# Designing a minibinder for proteasome assembly chaperone 3

The target is proteasome assembly chaperone 3 from Agaricomycetes.

Target sequence: MLPSAQISREIDGAQTEVLLQAFADRILVLVSQIGKVGNLIQATIPATTPLDPPPPPDPSEPNLTPLPVPPPAIQLTPLLGHGPSENMQTLHALYASQIATLVWIAEAEEALEAERRGVVVGLALRKSEATTGSTLSEHERRVFHGVMEIVRELLQRK

Starting binder sequence: KKKKIKKIKKKLNKKQKKIADKIIKYFKKAEYNSEAFIKFLIYLQAFLKTVDLKIVKKLFEALN

In silico complex, binder last:
């Protein structure tokens, strides 16, 4: 029996659905705001790569749960589709890296010998025209953190 | 089990039913075969172009 869980939530005015489906050797995470998942990215990491814990909460942002830093050793492999633009491709890579890091930390917490399954992330995010590649708008930042909260909740459900 | 799948499929048009049948086929094989997993992703992506993630969740729940 492979776990499957979904949460639907409105984040900063954007209806967002996140589905997690585990397989024996892979984990699938789908994030949809527009109903069509057009880009599938696989994240992999060597099993020996250390996973840093999340940093302590920032007192200036007390309601923001800190996110663990994705290891630089993450390998992102486009499987199907493509990002529609360079800005969206960068944003999709950030989502894939961060989601995969949350998954691997949760796997390490559940087992003495952590399995580093490949994480396939499917993304259908609303287009943002304000992104110029290196920074996120406030809306994009809130959506990013909101999605990571949903992913964290799904991982607790197993 | 098969009853839940039938109920989901009744809400689908002919093209969507064919894709769903492929998803069902490769979902079961994906536990044992990486090539089957890639085929599952191909059909899932095609399915998601036409259906809500709620339908996908119900299909996965019926298959687990």
């Amino acid at each position: 029996m492979l776990p499957s869980a979904q949460i639907s939530r409105e984040i900063d005015g954007a209806q967002t659905e996140v589905l997690l489906q585990a397989f024996a050797d892979r984990i699938l995470v789908l994030v949809s705001q527009i109903g069509k998942v057009g880009n599938l990215i696989q994240a992999t990491i060597p099993a020996t790569t250390p996973l840093d814990p999340p940093p302590p909460p920032d007192p200036s942002e007390p309601n923001l749960t800190p996110l663990p830093v994705p290891p630089p050793a993450i390998q992102l492999t486009p499987l199907l589709g493509h990002g529609p633009s360079e800005n969206m491709q960068t944003l999709h890579a950030l989502y894939a890296s961060q989601i995969a890091t949350l998954v691997w930390i949760a796997e390490a917490e559940e087992a003495l010998e952590a399995e580093r399954r490949g994480v396939v992330v499917g993304l259908a995010l609303r287009k943002s025209e304000a992104t110029t590649g290196s920074t996120l708008s406030e809306h994009e930042r809130r959506v990013f953190h909101g999605v990571m909260e949903i992913v964290r909740e799904l991982l607790q459900r197993k | 089990k098969k009853k839940k799948i039938k109920k989901i499929k009744k809400k689908l048009n002919k093209k969507q039913k064919k894709i769903a049948d492929k998803i069902i086929k490769y979902f079961k094989k994906a536990e044992y075969n990486s090539e089957a997993f890639i085929k599952f992703l191909i059909y899932l992506q095609a399915f998601l172009k036409t259906v809500d993630l709620k339908i996908v969740k119900k299909l996965f729940e019926a298959l687990n």

All structures and effects on binding here are computed predictions, not measurements.

## The target's strands and neighbouring loops

Does changing the binder's Ser34 to Pro and Leu53 to Met weaken its interaction with the target?

No, the predicted interaction tightens, and this becomes the working design. Leu53 lay against target Glu17, Leu19, Leu30 and Ser32; Met keeps only Leu30, while binder Lys57 gains a salt bridge to Glu17. Position 34 shifts from grazing target Arg26 to grazing Asp25. Proline may steady the start of its helix, but neither change can be credited separately.

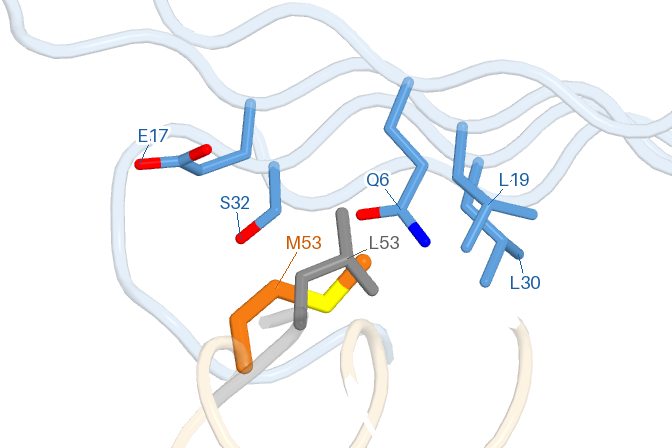
Leu53 to Met near target Glu17, Leu19, Leu30 and Ser32, with the old side chain gray, the new one orange and target residues blue. Each close-up shows one of several predicted models, with close polar atoms joined by dashes; the description keeps to bonds found in a majority of the models.

Is binding preserved when Lys57 changes to Met?

It is preserved and improved in the prediction, so Met57 stays. The salt bridge to target Glu17 goes, but Met keeps the backbone hydrogen bond to Gln6 and rests against Gln6, Glu17 and Leu19. This strand surface seems to reward nonpolar packing more than a charge pair.

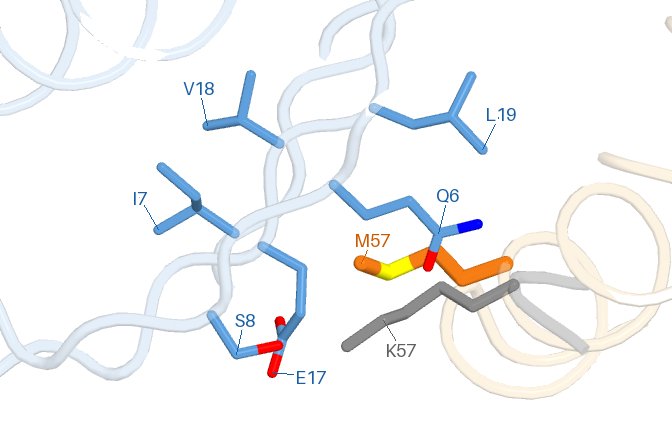
Lys57 to Met beside target Gln6, Glu17 and Leu19.

Is binding diminished by Pro34 to Lys together with Phe60 to Val?

Yes, predicted binding is diminished, and both are dropped. Phe60 spans target Leu19, Gln21 and Leu28, whereas the shorter Val misses Leu28. Lys34 only skims target Asp25 and Arg26, where Pro had settled against Asp25. Either loss could matter.

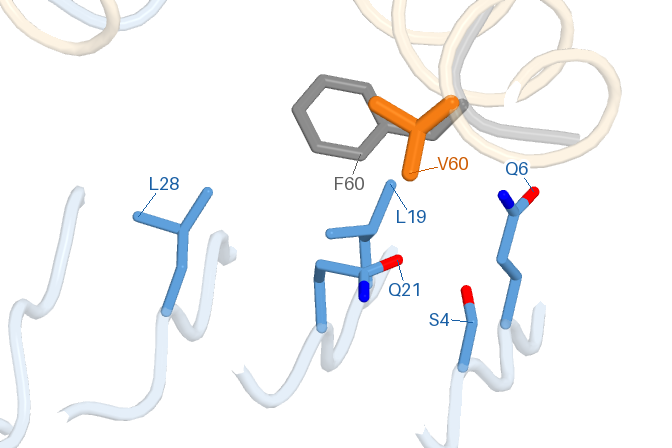
Phe60 to Val beside target Leu19, Gln21 and Leu28.

Is Glu61 to Arg bad news for binding?

No, the predicted news is neither good nor bad, and Glu61 remains. Glu hardly reaches target Gln6, while Arg lies against it and donates a hydrogen bond. Binder Met57 loses contact with target Leu19, which may offset that gain.

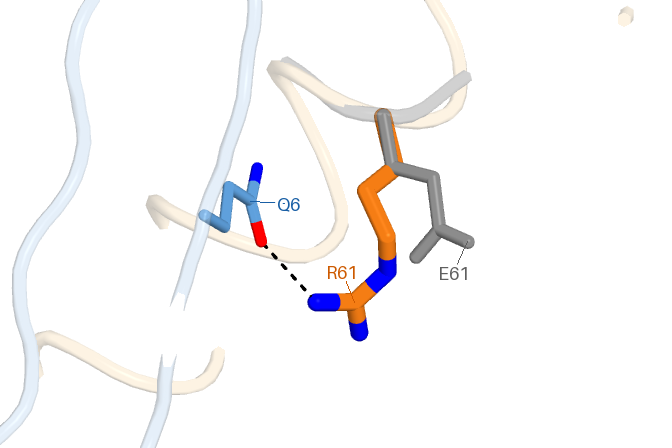
Glu61 to Arg beside target Gln6.

Would the Gln45 to Arg variant bind less well than the working design?

No, it is expected to bind about as well, and is not adopted. Arg keeps Gln's hydrogen bond to the backbone of target Gly38 and adds one to that of Leu80, but gives up packing against Leu40. The trade appears even.

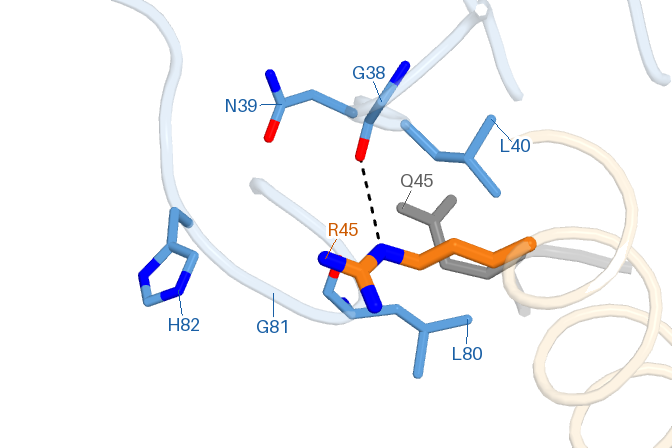
Gln45 to Arg near target Gly38, Leu40 and Leu80.

Thr50 to Tyr with Glu61 to Ser: keep or toss?

Toss; predicted binding worsens. Thr50 only brushes target Lys36, and Tyr finds no lasting partner. Ser61, like Glu, sits at the fringe of target Gln6. These marginal contacts do not explain the decline.

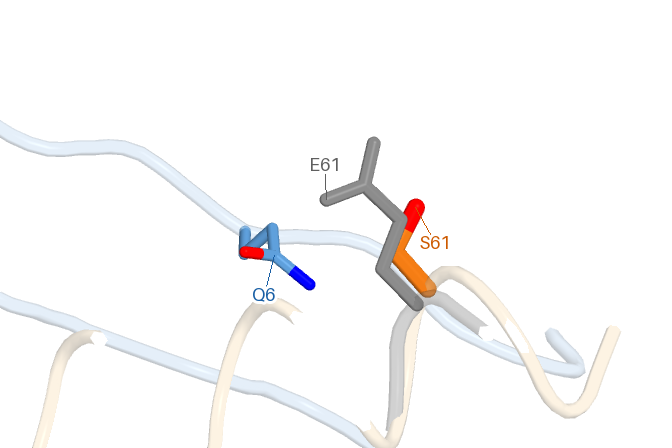
Glu61 to Ser beside target Gln6.

## The helical face toward target Val37, Gln21 and Phe23

Does Leu48 to Pro weaken the interaction?

Yes, it weakens the modelled interaction, so Leu48 stays. Leu nestles against target Leu30 and Val37, while Pro holds neither, and binder Leu41 also leaves target Val120. Besides being shorter, proline lacks the backbone NH needed within a helix and may distort the binder's third helix.

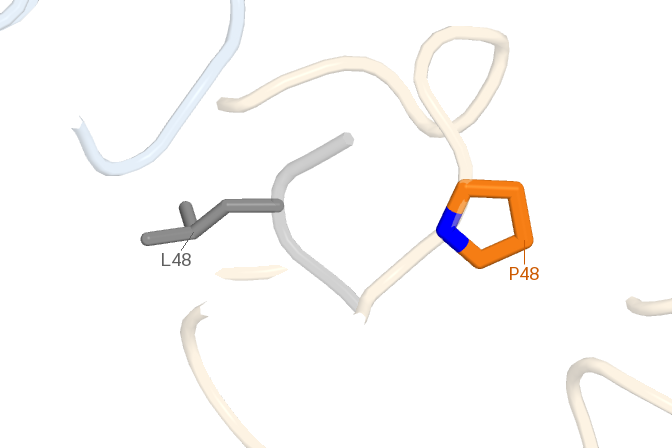
Leu48 to Pro, with the earlier binder superimposed on the new pose.

Is binding preserved with Phe27 to Tyr and Phe60 to Gln?

No, predicted binding is reduced, and the pair is discarded. Tyr27 meets target Gln21 and Phe23 just as Phe did. Gln60 forms hydrogen bonds to target Gln6, Gln21 and the Leu20 backbone, but loses Leu28. Polar bonds, which compete with water, may be poor compensation for an aromatic ring, though this round cannot separate the changes.

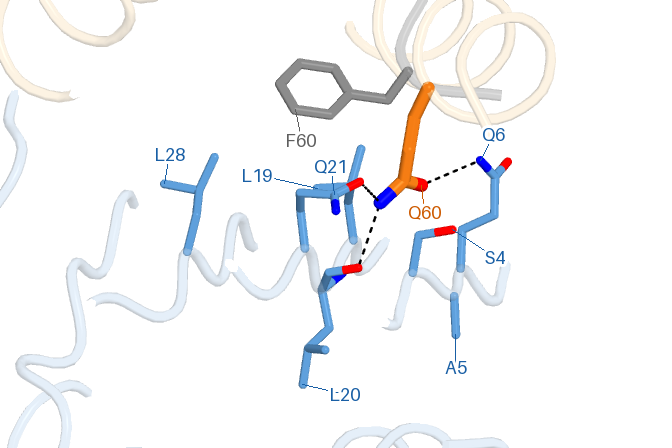
Phe60 to Gln among target Gln6, Leu19, Leu20, Gln21 and Leu28.

Is binding diminished in the Asn64 to Gln variant?

No, it is computed to be undiminished, and with nothing gained Asn64 remains. At the binder's tail, either amide forms hydrogen bonds to target Ser4 and Gln21, so the site appears to tolerate the extra length.

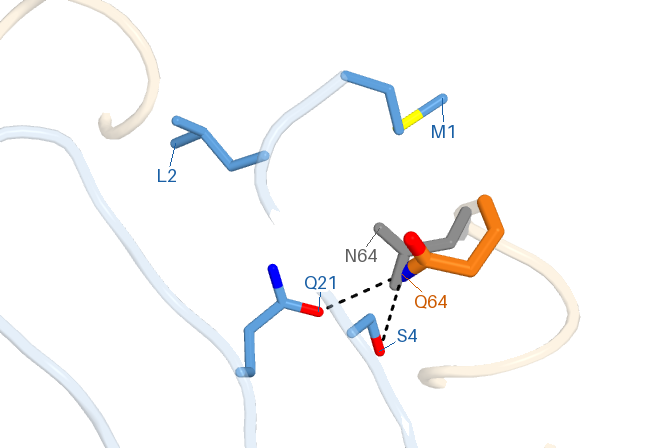
Asn64 to Gln beside target Ser4 and Gln21.

Would Phe37 to His with Asn64 to Ser be bad news for binding?

Yes, very bad news in the prediction, and neither is kept. His37 retains target Phe23 and Arg26, even forming a hydrogen bond to the latter, but loses Val120. Ser64 lacks Asn's hydrogen bonds to target Ser4 and Gln21. The more polar ring, the shorter terminal side chain or both could be responsible.

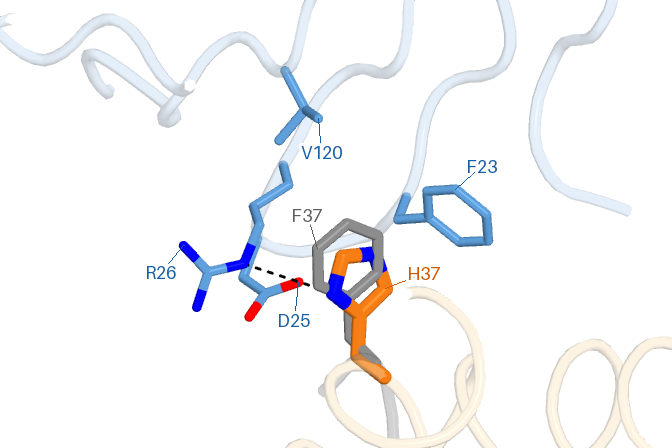
Phe37 to His near target Phe23, Arg26 and Val120.

Would the Phe40 to Leu variant bind less well than the working design?

No, about as well by prediction, and Phe40 is retained. Leu still covers target Phe23 but misses Leu28, while binder Lys54 picks up a salt bridge to target Glu17. An aromatic ring seems optional here.

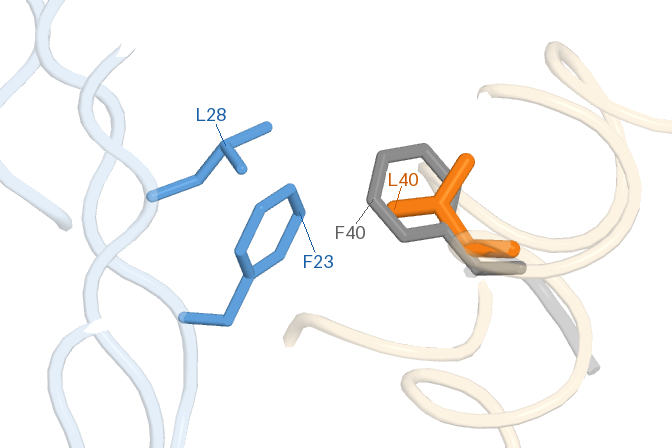
Phe40 to Leu beside target Phe23 and Leu28.

Leu48 to Met with Thr50 to Val: keep or toss?

Either, since predicted binding is unaffected; the working design stands. Met48 holds target Val37 without reaching Leu30, and Val50 loses Thr's faint contact with target Lys36. Unlike proline, methionine suits a helix, which may make it an adequate substitute.

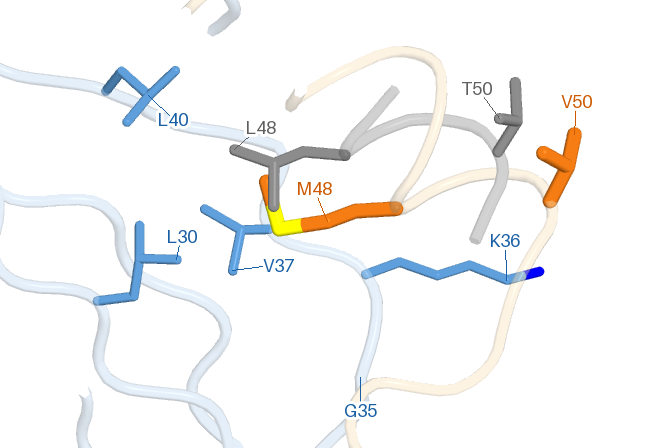
Leu48 to Met and Thr50 to Val near target Leu30, Lys36 and Val37.

Does Leu41 to Arg weaken the interaction?

Yes, the predicted interaction weakens greatly, and Leu41 stays. Leu sits against target Val120, whereas Arg meets Leu79 instead. The disturbance spreads: binder Leu48 leaves target Leu30, and binder Met57 leaves target Gln6. A long, charged side chain probably fits this nonpolar patch poorly and shifts the binder.

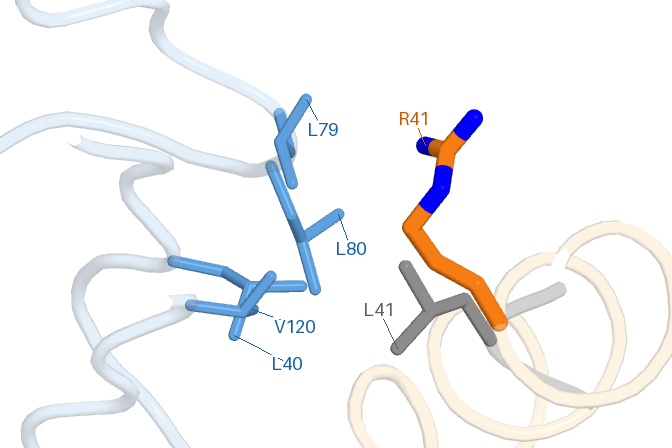
Leu41 to Arg among target Leu40, Leu79, Leu80 and Val120.

Is binding preserved with Leu48 to Phe and Asn64 to Trp?

No, predicted binding is sharply reduced, and both are rejected. Leu48 had touched target Leu30 and Val37, and Asn64 had bonded to target Ser4 and Gln21. The variant cannot be placed reliably on the target, so crowding by the larger rings is only a guess.

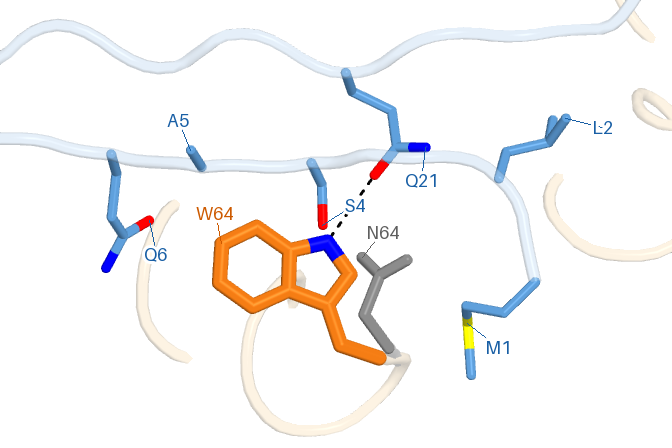
Asn64 to Trp with target Leu2, Ser4 and Gln21.

Is binding diminished by Phe60 to Leu?

Yes, modelled binding is diminished, so Phe60 remains. Leu keeps target Leu19 but loses Gln21 and Leu28. This round isolates position 60 and agrees with those involving Val and Gln: nonpolar character alone seems insufficient without the ring's breadth.

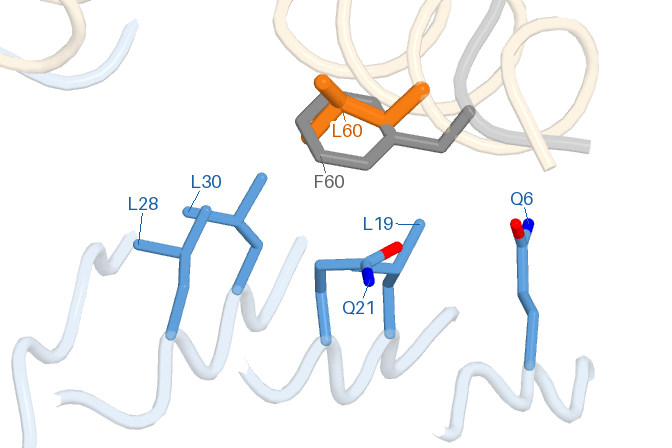
Phe60 to Leu beside target Leu19, Gln21 and Leu28.

## The target's loops around Phe23, Gly81 and Val37

Is Glu31 to Leu bad news for binding?

No, it is good news for predicted binding, and Leu31 joins the working design. In the binder's second helix, Glu touched only target Leu2. Leu adds Phe23, and its backbone forms a hydrogen bond with that of Ala24. These nonpolar neighbours probably suit leucine better than a carboxylate.

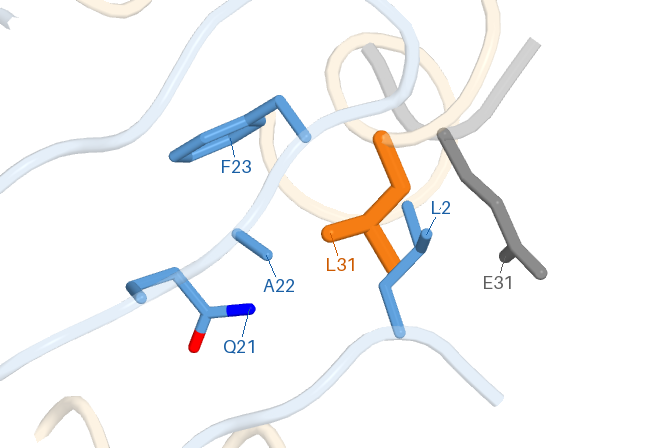
Glu31 to Leu beside target Leu2 and Phe23.

Would a variant with Gln45 to Tyr and Thr50 to Ile bind less well than the working design?

No, it is predicted to bind better, and both changes are kept. Gln45 touched target Leu40 and bonded to the Leu80 backbone. Tyr spreads across Gly38, Leu40, Leu80 and Gly81, with a hydrogen bond to the Gly81 backbone. Ile50, like Thr, merely grazes target Lys36. The contacts point to Tyr45, although it is not tested alone.

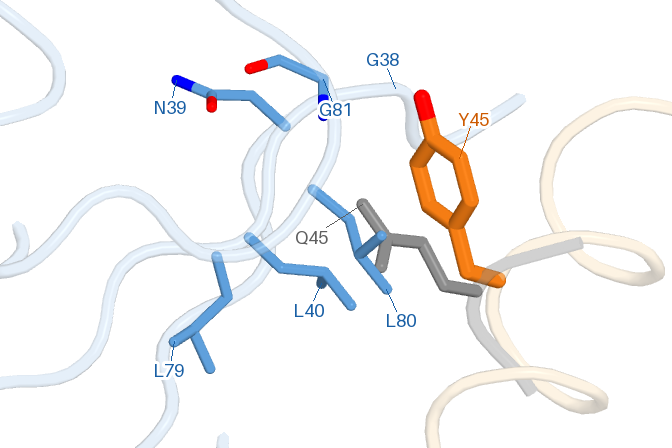
Gln45 to Tyr among target Gly38, Leu40, Leu80 and Gly81.

Lys49 to Gln: keep or toss?

Either; computed binding is essentially unaffected, and Lys49 stays. Lys skims target Lys36 and Val37, while Gln forms a hydrogen bond to the Val37 backbone. Binder Tyr45 and Met53 lose packing against target Gly81 and Glu17 respectively, perhaps cancelling the benefit.

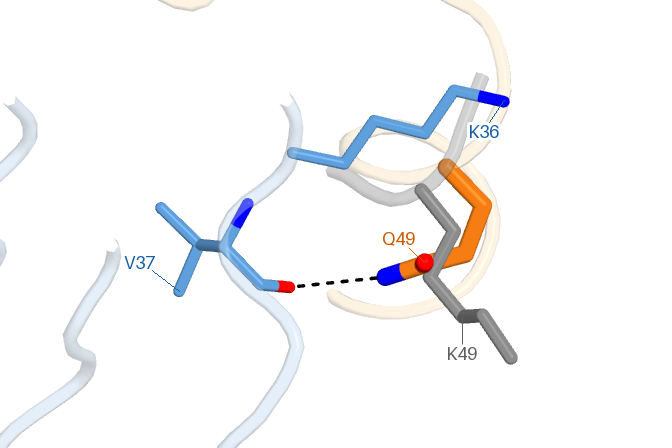
Lys49 to Gln beside target Lys36 and Val37.

## The whole interface

The best design carries Glu31 to Leu, Ser34 to Pro, Gln45 to Tyr, Thr50 to Ile, Leu53 to Met and Lys57 to Met. It is predicted to bind far better than the starting binder, and its interface is modelled with confidence.

Final binder sequence: KKKKIKKIKKKLNKKQKKIADKIIKYFKKALYNPEAFIKFLIYLYAFLKIVDMKIVMKLFEALN

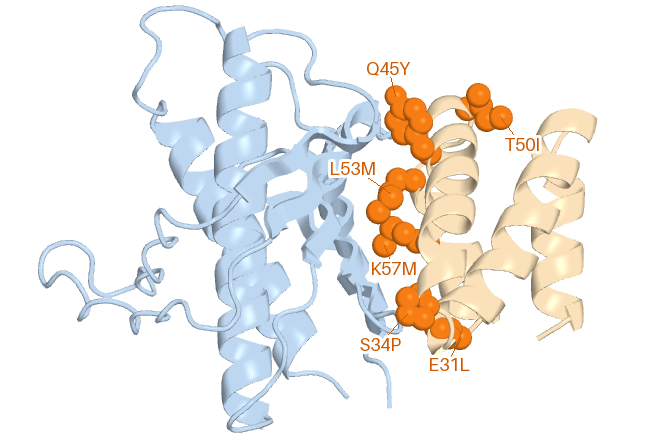
The final complex, with the target pale blue, the binder pale orange and side chains that differ from the start as orange spheres.

The predictions favor a largely nonpolar binder face. Around target Phe23, that means Leu31, Phe37 and either Phe or Leu at 40. Leu41 covers target Leu40 and Val120, while Leu or Met at 48 meets target Val37. Over the strands around target Leu19, the preference is for flexible Met at 57 and a broad Phe ring at 60.

Polar groups fit at binder position 45, where Tyr combines packing with a hydrogen bond, and at 64, where Asn or Gln reaches target Ser4 and Gln21. Support for Tyr45 with Ile50, and for Pro34 with Met53, comes only in pairs.

In the binder, the predictions disfavor Arg at 41, Pro at 48 and smaller side chains at 60. Paired changes also cast doubt on His37 with Ser64, Phe48 with Trp64, and Tyr50 with Ser61. Extra hydrogen bonds that come at the cost of packing, as with Arg45, Gln49 and Arg61, bring no predicted gain.